The target is methylglyoxal synthase.

Target sequence: MQKTLALVAHDHKKPELIRWSLEHKAELEKHNLVATGTTGGLLQEALNLPVTRYKSGPLGGDQQIGALIAEGKLDALIFFWDPLNPAPHDPDVKALLRLCSVWNLPVACNTSTADMLITSPLFIEGLYERAVPEF

Starting binder sequence: SRRRRRRIYRRIDRLIRELLRIYDRRERRREEREARGEEEPSEEEEEEEEEDEAEIRALLAELRAAMAMLA

This is the structural model for those sequences.
């Protein structure tokens, strides 16, 4: 079943995200891919797959991803944020994670969790119905 | 071996970082042109873009080969 996955990483985590994506190309090619900034450009060429590209983080890419979460347009977020550099992006990290919690969106912030998510029958085979809260 | 796999991973990481550096400068070049209100690249920008594309092709080939060595 085709899903929509957002792939986002802070600068120091971008190599890890790219490598993870290459390792999982066979599964990723089954889904719609969304990414931000230059990571999206490189992902598209390295994977040889279409990737919907949003603005870079400094230009509002994180806010664009947040809108997708709030509008129910994502099925998962792969979000490799950098915990060792409390850069000016800390409010953006909190905002995205908060929206994932509000809308019960699966989110992976490291390769261990991302591996479990991308290989899970619950996610891939549609055995999972996300419990979206009503307001 | 674990030593060989670590060396391959380090090479992959270096290749990805170099590719990201090239993609960043291509984006900056495009943004600067747009900021100047120019729709077409100059001859110099076209040459720089061609050089970047050739370098990207070479690096992507190396990256794909290195990834295959992990399989």
């Amino acid at each position: 079943m085709q899903k929509t996955l957002a792939l986002v990483a802070h600068d120091h985590k971008k190599p890890e995200l790219i490598r993870w994506s290459l390792e999982h190309k066979a599964e990723l090619e089954k889904h719609n891919l969304v990414a931000t900034g230059t990571t999206g450009g490189l992902l598209q060429e390295a994977l040889n797959l279409p990737v919907t590209r949003y603005k870079s983080g400094p230009l509002g890419g994180d806010q664009q991803i947040g809108a997708l979460i709030a509008e129910g347009k994502l099925d998962a977020l792969i979000f490799f944020w950098d915990p060792l550099n409390p850069a000016p992006h800390d409010p953006d990290v909190k905002a995205l994670l908060r929206l994932c919690s509000v809308w019960n969106l699966p989110v992976a912030c490291n390769t261990s969790t991302a591996d479990m998510l991308i290989t899970s029958p619950l996610f891939i085979e549609g055995l999972y119905e996300r419990a979206v809260p009503e307001f | 071996s674990r030593r060989r796999r670590r060396r391959i991973y380090r090479r992959i990481d270096r290749l990805i970082r170099e590719l990201l550096r090239i993609y960043d400068r291509r984006e900056r070049r495009r943004e600067e042109r747009e900021a100047r209100g120019e729709e077409e690249p100059s001859e110099e920008e076209e040459e720089e873009e061609e050089e970047d594309e050739a370098e990207i092709r070479a690096l992507l080939a190396e990256l794909r080969a290195a990834m295959a060595m992990l399989a």

Every structure and binding outcome here comes from computation, and none has been measured.

## Trial 1

Problem: Binder Tyr23 lies against target Thr38, Gly41 and Leu42, while binder Glu53 has no lasting contact. I only have budget for variants predicted to improve binding. Does Tyr23Phe/Glu53Gln qualify?

Solution: It qualifies; predicted binding goes up, and this becomes the baseline. Phe23 keeps those contacts and adds target Glu45, while Gln53 stays clear. A ring without a hydroxyl may suit this largely nonpolar patch, though the two edits are not separated.

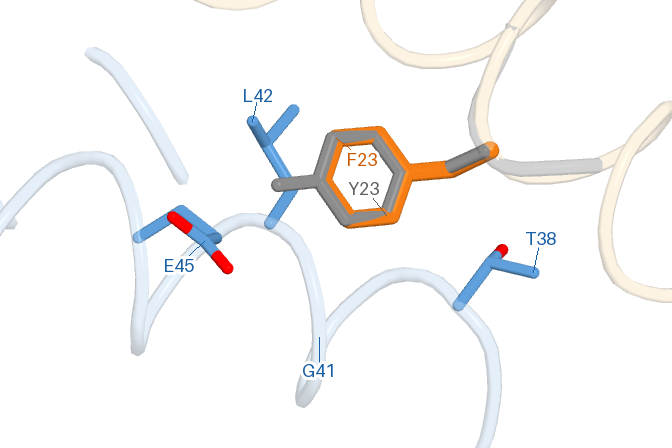
Tyr23Phe beside target Thr38, Gly41, Leu42 and Glu45, with the old side chain gray, the new one orange and target residues blue. Here and below, any dashes link polar atoms that lie close in one sampled model; the text follows the consensus of the predictions, so the two can differ.

## Trial 2

Problem: Binder Leu20 touches target Lys14, Pro15 and Leu42, and binder Asp24 hydrogen-bonds to target Thr38. Would dropping Leu20Trp/Asp24Phe mean missing a better binder?

Solution: No, drop it; predicted binding declines sharply. Trp20 trades Pro15 for target Thr38 and Thr39, and Phe24 cannot make the hydrogen bond. Binder Leu19, Leu60 and Arg64 lose contacts too, suggesting that the bulky rings disturb the fit.

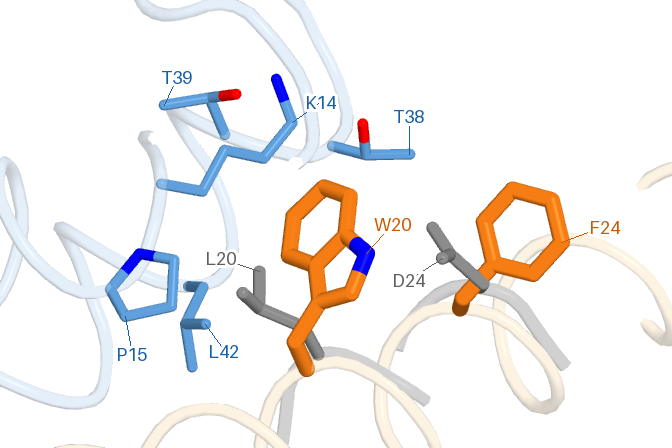
Leu20Trp/Asp24Phe with target Lys14, Pro15, Thr38, Thr39 and Leu42.

## Trial 3

Problem: Binder Tyr9 rests on target Arg19, binder Leu19 on target Leu42, and binder Phe23 on the patch around target Gly41. Good or bad for binding: Tyr9Phe/Leu19Met/Phe23Ile?

Solution: Very bad, by prediction. Phe9 and Met19 keep their partners, but Ile23 misses target Glu45, and binder Asp24 loses its hydrogen bond. A branched side chain may cover the glycine less well than a flat ring.

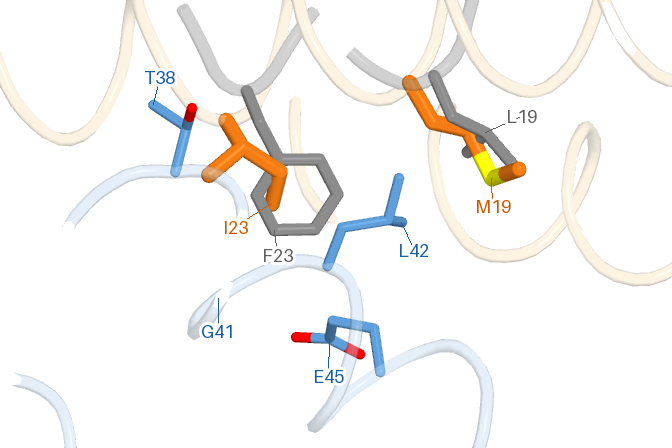
Phe23Ile and Leu19Met with target Thr38, Gly41, Leu42 and Glu45.

## Trial 4

Problem: Binder Tyr9 leans on target Arg19, while binder Glu32 and Arg57 have no steady partner. Does Tyr9Ile/Glu32Arg/Arg57Asn earn a place in a budget reserved for improvements?

Solution: It does; predicted binding rises, making this the new baseline. Ile9 still meets Arg19, and the other two remain off the target. Elsewhere, target Glu45 gains a salt bridge from binder Arg26 and a hydrogen bond from binder Gln53, while target Pro15 gains binder Asp13 and loses Leu20. The polar links may help, but no single edit can be credited.

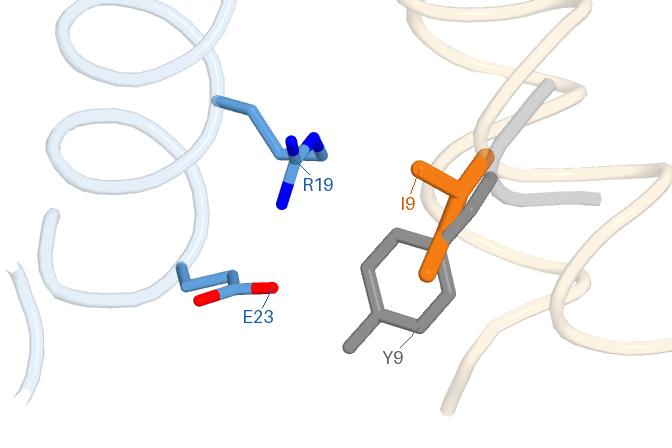
Tyr9Ile with target Arg19 and Glu23.

## Trial 5

Problem: Binder Leu63 contacts target Leu22, binder Arg64 hydrogen-bonds to the backbone of target Glu45, and binder Leu70 grazes target Glu23. If I drop Leu63Val/Arg64Gln/Leu70Pro, do I miss a better binder?

Solution: No, it is predicted to bind about the same, so the baseline stays. Val63 only brushes Leu22, and Gln64 and Pro70 hold no contact. These interactions near the binder's end apparently contribute little.

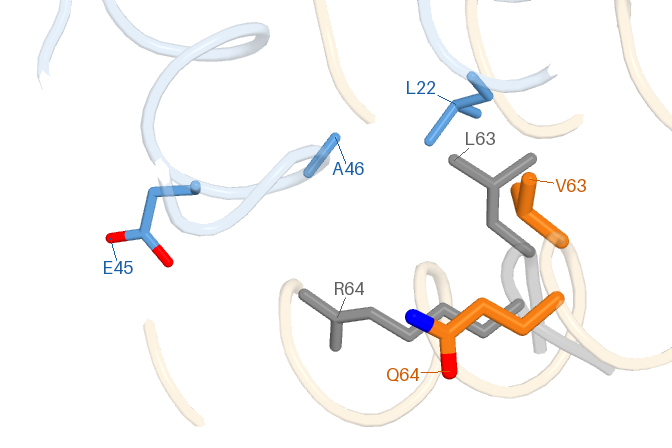
Arg64Gln and Leu63Val with target Leu22, Glu45 and Ala46.

## Trial 6

Problem: Binder Ile12 touches target Arg19, binder Phe23 covers the patch around target Gly41, and binder Glu27 pairs with target Arg53. Good or bad for binding: Ile12Pro/Phe23Arg/Glu27Asp?

Solution: Bad; modelled binding falls steeply. Pro12 loses its contact and probably strains the helix. Arg23 forms a salt bridge with target Glu45 but leaves Thr38 and brings positive charge close to Arg53, which Asp27 does not bridge. Any of these could contribute.

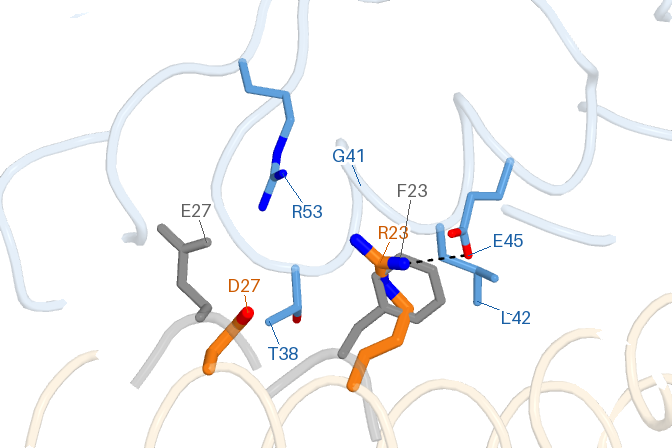
Phe23Arg and Glu27Asp with target Thr38, Gly41, Leu42, Glu45 and Arg53.

## Trial 7

Problem: Binder Leu19 sits against target Leu42, and binder Glu27 forms a salt bridge with target Arg53. With funds only for stronger binders, does Leu19Ala/Glu27Asp qualify?

Solution: It doesn't; predicted binding is flat, and neither edit is kept. Ala19 still reaches Leu42, while Asp27 keeps the bridge and touches target Thr38. Both shorter side chains seem able to do the same jobs.

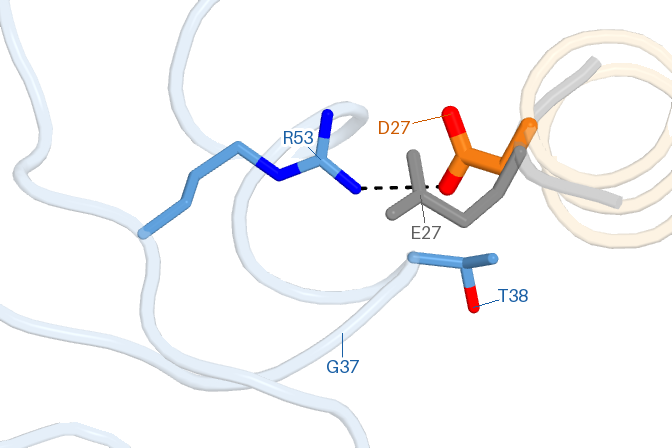
Glu27Asp with target Gly37, Thr38 and Arg53.

## Trial 8

Problem: Binder Phe23 spans target Thr38, Gly41, Leu42 and Glu45. Binder Glu31 skims target Leu59, and binder Leu60 rests on target Glu45 and Ala46. Would cutting Phe23Thr/Glu31Ser/Leu60Asn from the panel cost me a better binder?

Solution: No, cut it; expected binding is much weaker. Thr23 retains only Gly41, Ser31 has no partner, and Asn60 hardly reaches its neighbors. Smaller, polar side chains at 23 and 60 likely leave too much nonpolar surface uncovered.

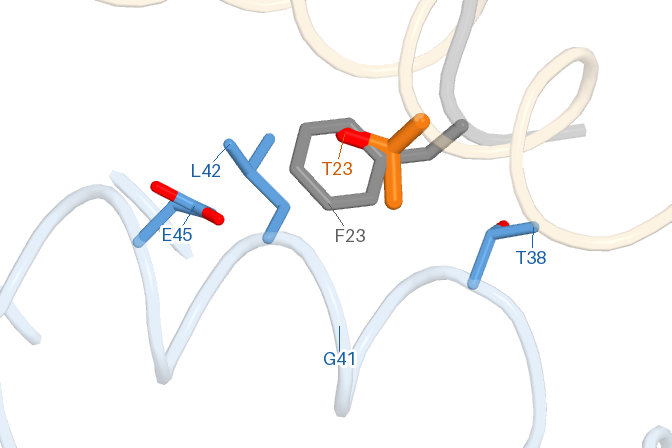
Phe23Thr with target Thr38, Gly41, Leu42 and Glu45.

## Trial 9

Problem: Binder Asp13 touches target Pro15 and pairs with target Arg19, while binder Arg26 pairs with target Glu45. Good or bad for binding: Asp13His/Arg26Ser?

Solution: Bad, with a large predicted loss. Both salt bridges vanish and the binder shifts, bringing His13 against target Gln63 and leaving Ser26 without a partner. The charge pairs may hold the helix in register, though their roles are not separated.

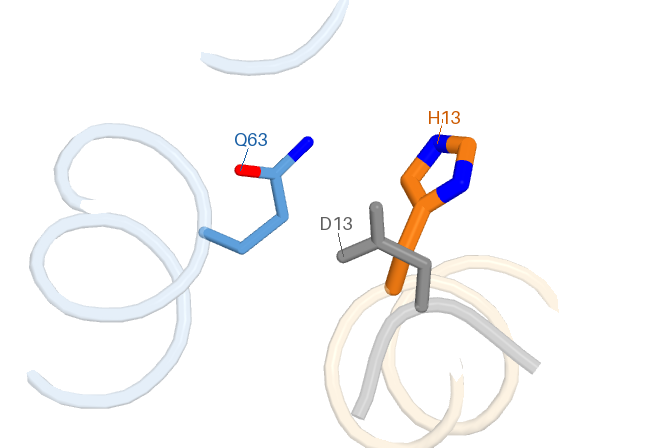
Asp13His with target Gln63, the old binder laid onto the new pose.

## Trial 10

Problem: Binder Glu31 lightly touches target Leu59, and binder Arg64 hydrogen-bonds to the backbone of target Glu45. My budget covers only improvements. Does Glu31Val/Arg64Ser qualify?

Solution: It doesn't; computed binding is about level, and the baseline stands. Neither new residue holds a target contact. As in trial 5, the Arg64 hydrogen bond looks dispensable.

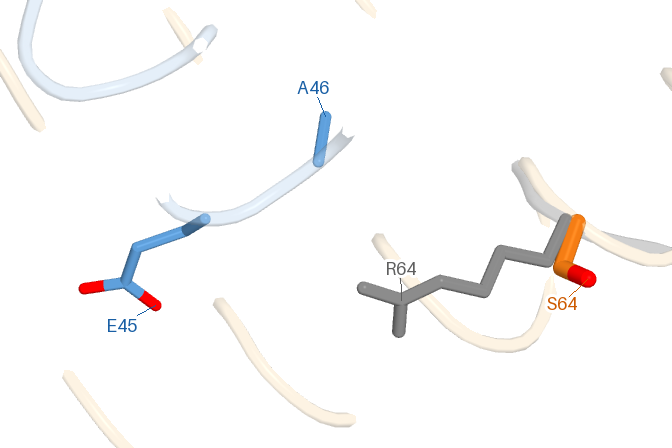
Arg64Ser with target Glu45 and Ala46.

## Trial 11

Problem: Binder Glu27 bridges to target Arg53, and binder Leu60 lies on target Glu45 and Ala46. I'm tempted to drop Glu27His/Leu60Trp. Would I miss a better binder?

Solution: No, drop it; predicted binding declines heavily. His27 loses the bridge, and Trp60 swaps Glu45 for target Leu22. Binder Phe23 and Asp24 also lose their packing against target Thr38. The missing charge, the oversized ring or both may be responsible.

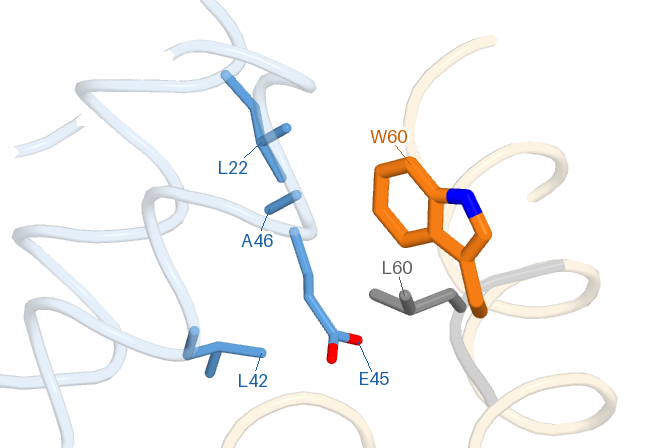
Leu60Trp with target Leu22, Leu42, Glu45 and Ala46.

## Trial 12

Problem: Binder Glu27 pairs with target Arg53, and binder Met67 stretches across target Arg19, Leu22 and Glu23. Good or bad for binding: Glu27Asp/Met67Leu?

Solution: Bad; modelled binding is weaker. Asp27 keeps the bridge, but Leu67 reaches only Leu22, and binder Phe23 slips off target Thr38. Since Asp27 is tolerated in trial 7, losing methionine's long, flexible reach is the likelier cause.

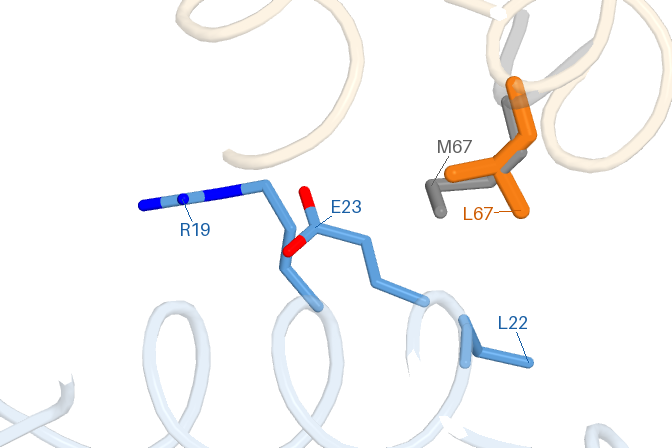
Met67Leu with target Arg19, Leu22 and Glu23.

## Trial 13

Problem: Binder Asp13 meets target Pro15 and Arg19, and binder Leu60 meets target Glu45 and Ala46. If I can only afford improved variants, does Asp13Glu/Leu60Glu qualify?

Solution: It doesn't; predicted binding goes far down. Glu13 preserves the salt bridge and adds contact with target Glu16. Glu60 replaces nonpolar packing with a negative charge beside Glu45, and binder Phe23 loses target Thr38 and Gly41. Repulsion at position 60 is a plausible cause, though Glu13 may share the blame.

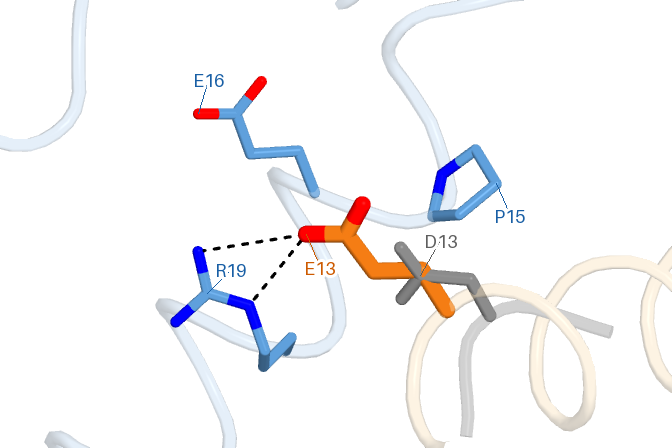
Asp13Glu with target Pro15, Glu16 and Arg19.

## Trial 14

Problem: Binder Arg17 touches target Pro15, binder Phe23 covers the patch around target Gly41, and binder Glu31 grazes target Leu59. Would leaving out Arg17Leu/Phe23His/Glu31Arg mean missing a better binder?

Solution: No, leave it out; expected binding declines. Leu17 and Arg31 make much the same contacts as before. His23 keeps target Thr38, Gly41 and Leu42 and hydrogen-bonds to Glu45. The contacts don't explain the loss, although a polar ring may suit this patch less well.

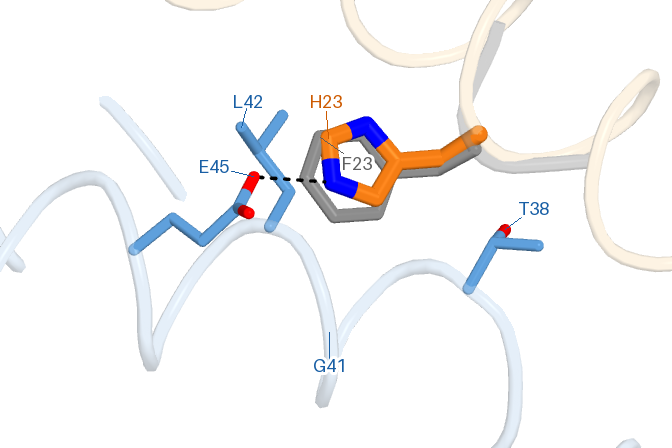
Phe23His with target Thr38, Gly41, Leu42 and Glu45.

## Trial 15

Problem: Binder Ile16 nestles among target Pro15, Ile18 and Arg19. Binder Phe23 lies over target Gly41, and binder Asp24 hydrogen-bonds to target Thr38. Good or bad for binding: Ile16Tyr/Phe23Thr/Asp24Tyr?

Solution: Very bad, by prediction. The binder has no reliable modelled placement, so new contacts cannot be read. Tyrosine may crowd the site at 16 or 24, and Thr23 again removes the ring.

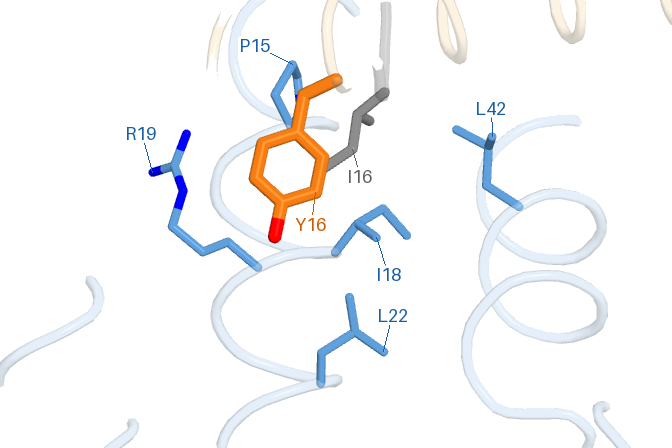
Ile16Tyr with target Pro15, Ile18, Arg19, Leu22 and Leu42.

## Trial 16

Problem: Binder Leu20 contacts target Lys14 and Leu42, and binder Leu63 contacts target Leu22. On a budget for improvements alone, does Leu20Glu/Leu63Phe qualify?

Solution: It doesn't; predicted binding drops greatly, and how the binder sits is uncertain. Burying a charge against Leu42 could be costly, and Phe63 may be too large, but both explanations are tentative.

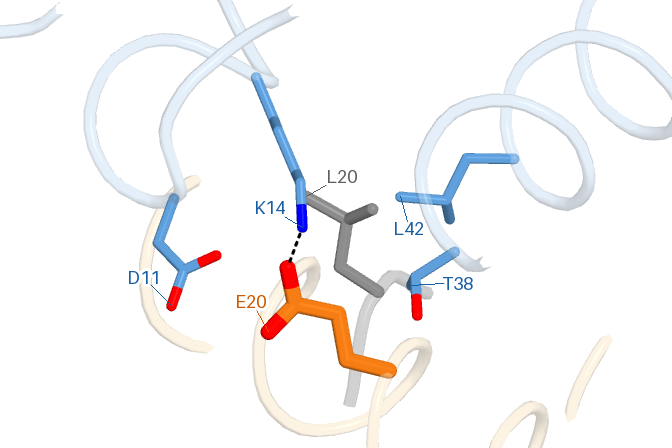
Leu20Glu with target Asp11, Lys14, Thr38 and Leu42.

## What the target wants

The best design comes from trial 4 and carries Tyr9Ile/Tyr23Phe/Glu32Arg/Glu53Gln/Arg57Asn. It is predicted to bind far better than the start, with a confidently modelled interface.

Final binder sequence: SRRRRRRIIRRIDRLIRELLRIFDRRERRRERREARGEEEPSEEEEEEEEEDQAEINALLAELRAAMAMLA

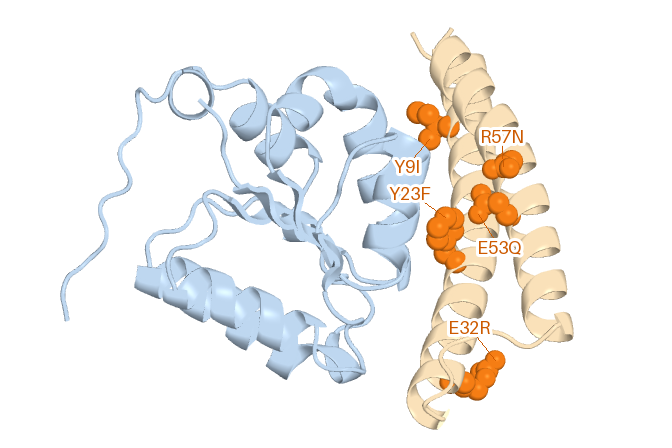
The final complex, with the target pale blue, the binder pale orange and side chains that differ from the start as orange spheres.

The predictions favor a nonpolar stripe on the binder's first helix: Ile9, Ile12 and Ile16 along target Arg19, Leu20 against target Leu42, and Phe23 over target Gly41. On the second helix, they favor Leu60 by target Ala46 and the long Met67 across target Leu22.

Around this core they favor complementary polar groups: binder Asp13 for target Arg19, Asp24 for target Thr38, Arg26 and Gln53 for target Glu45, and either acid at 27 for target Arg53. Binder positions 19, 31, 64 and 70 tolerate some substitution, as does 63 when made smaller.

Most of this evidence comes from combined edits. With that caution, the predictions argue against large rings at binder positions 16, 20, 24 and 60, charge at 20 or 60, proline at 12, small or polar replacements for Phe23, and breaking the salt bridges.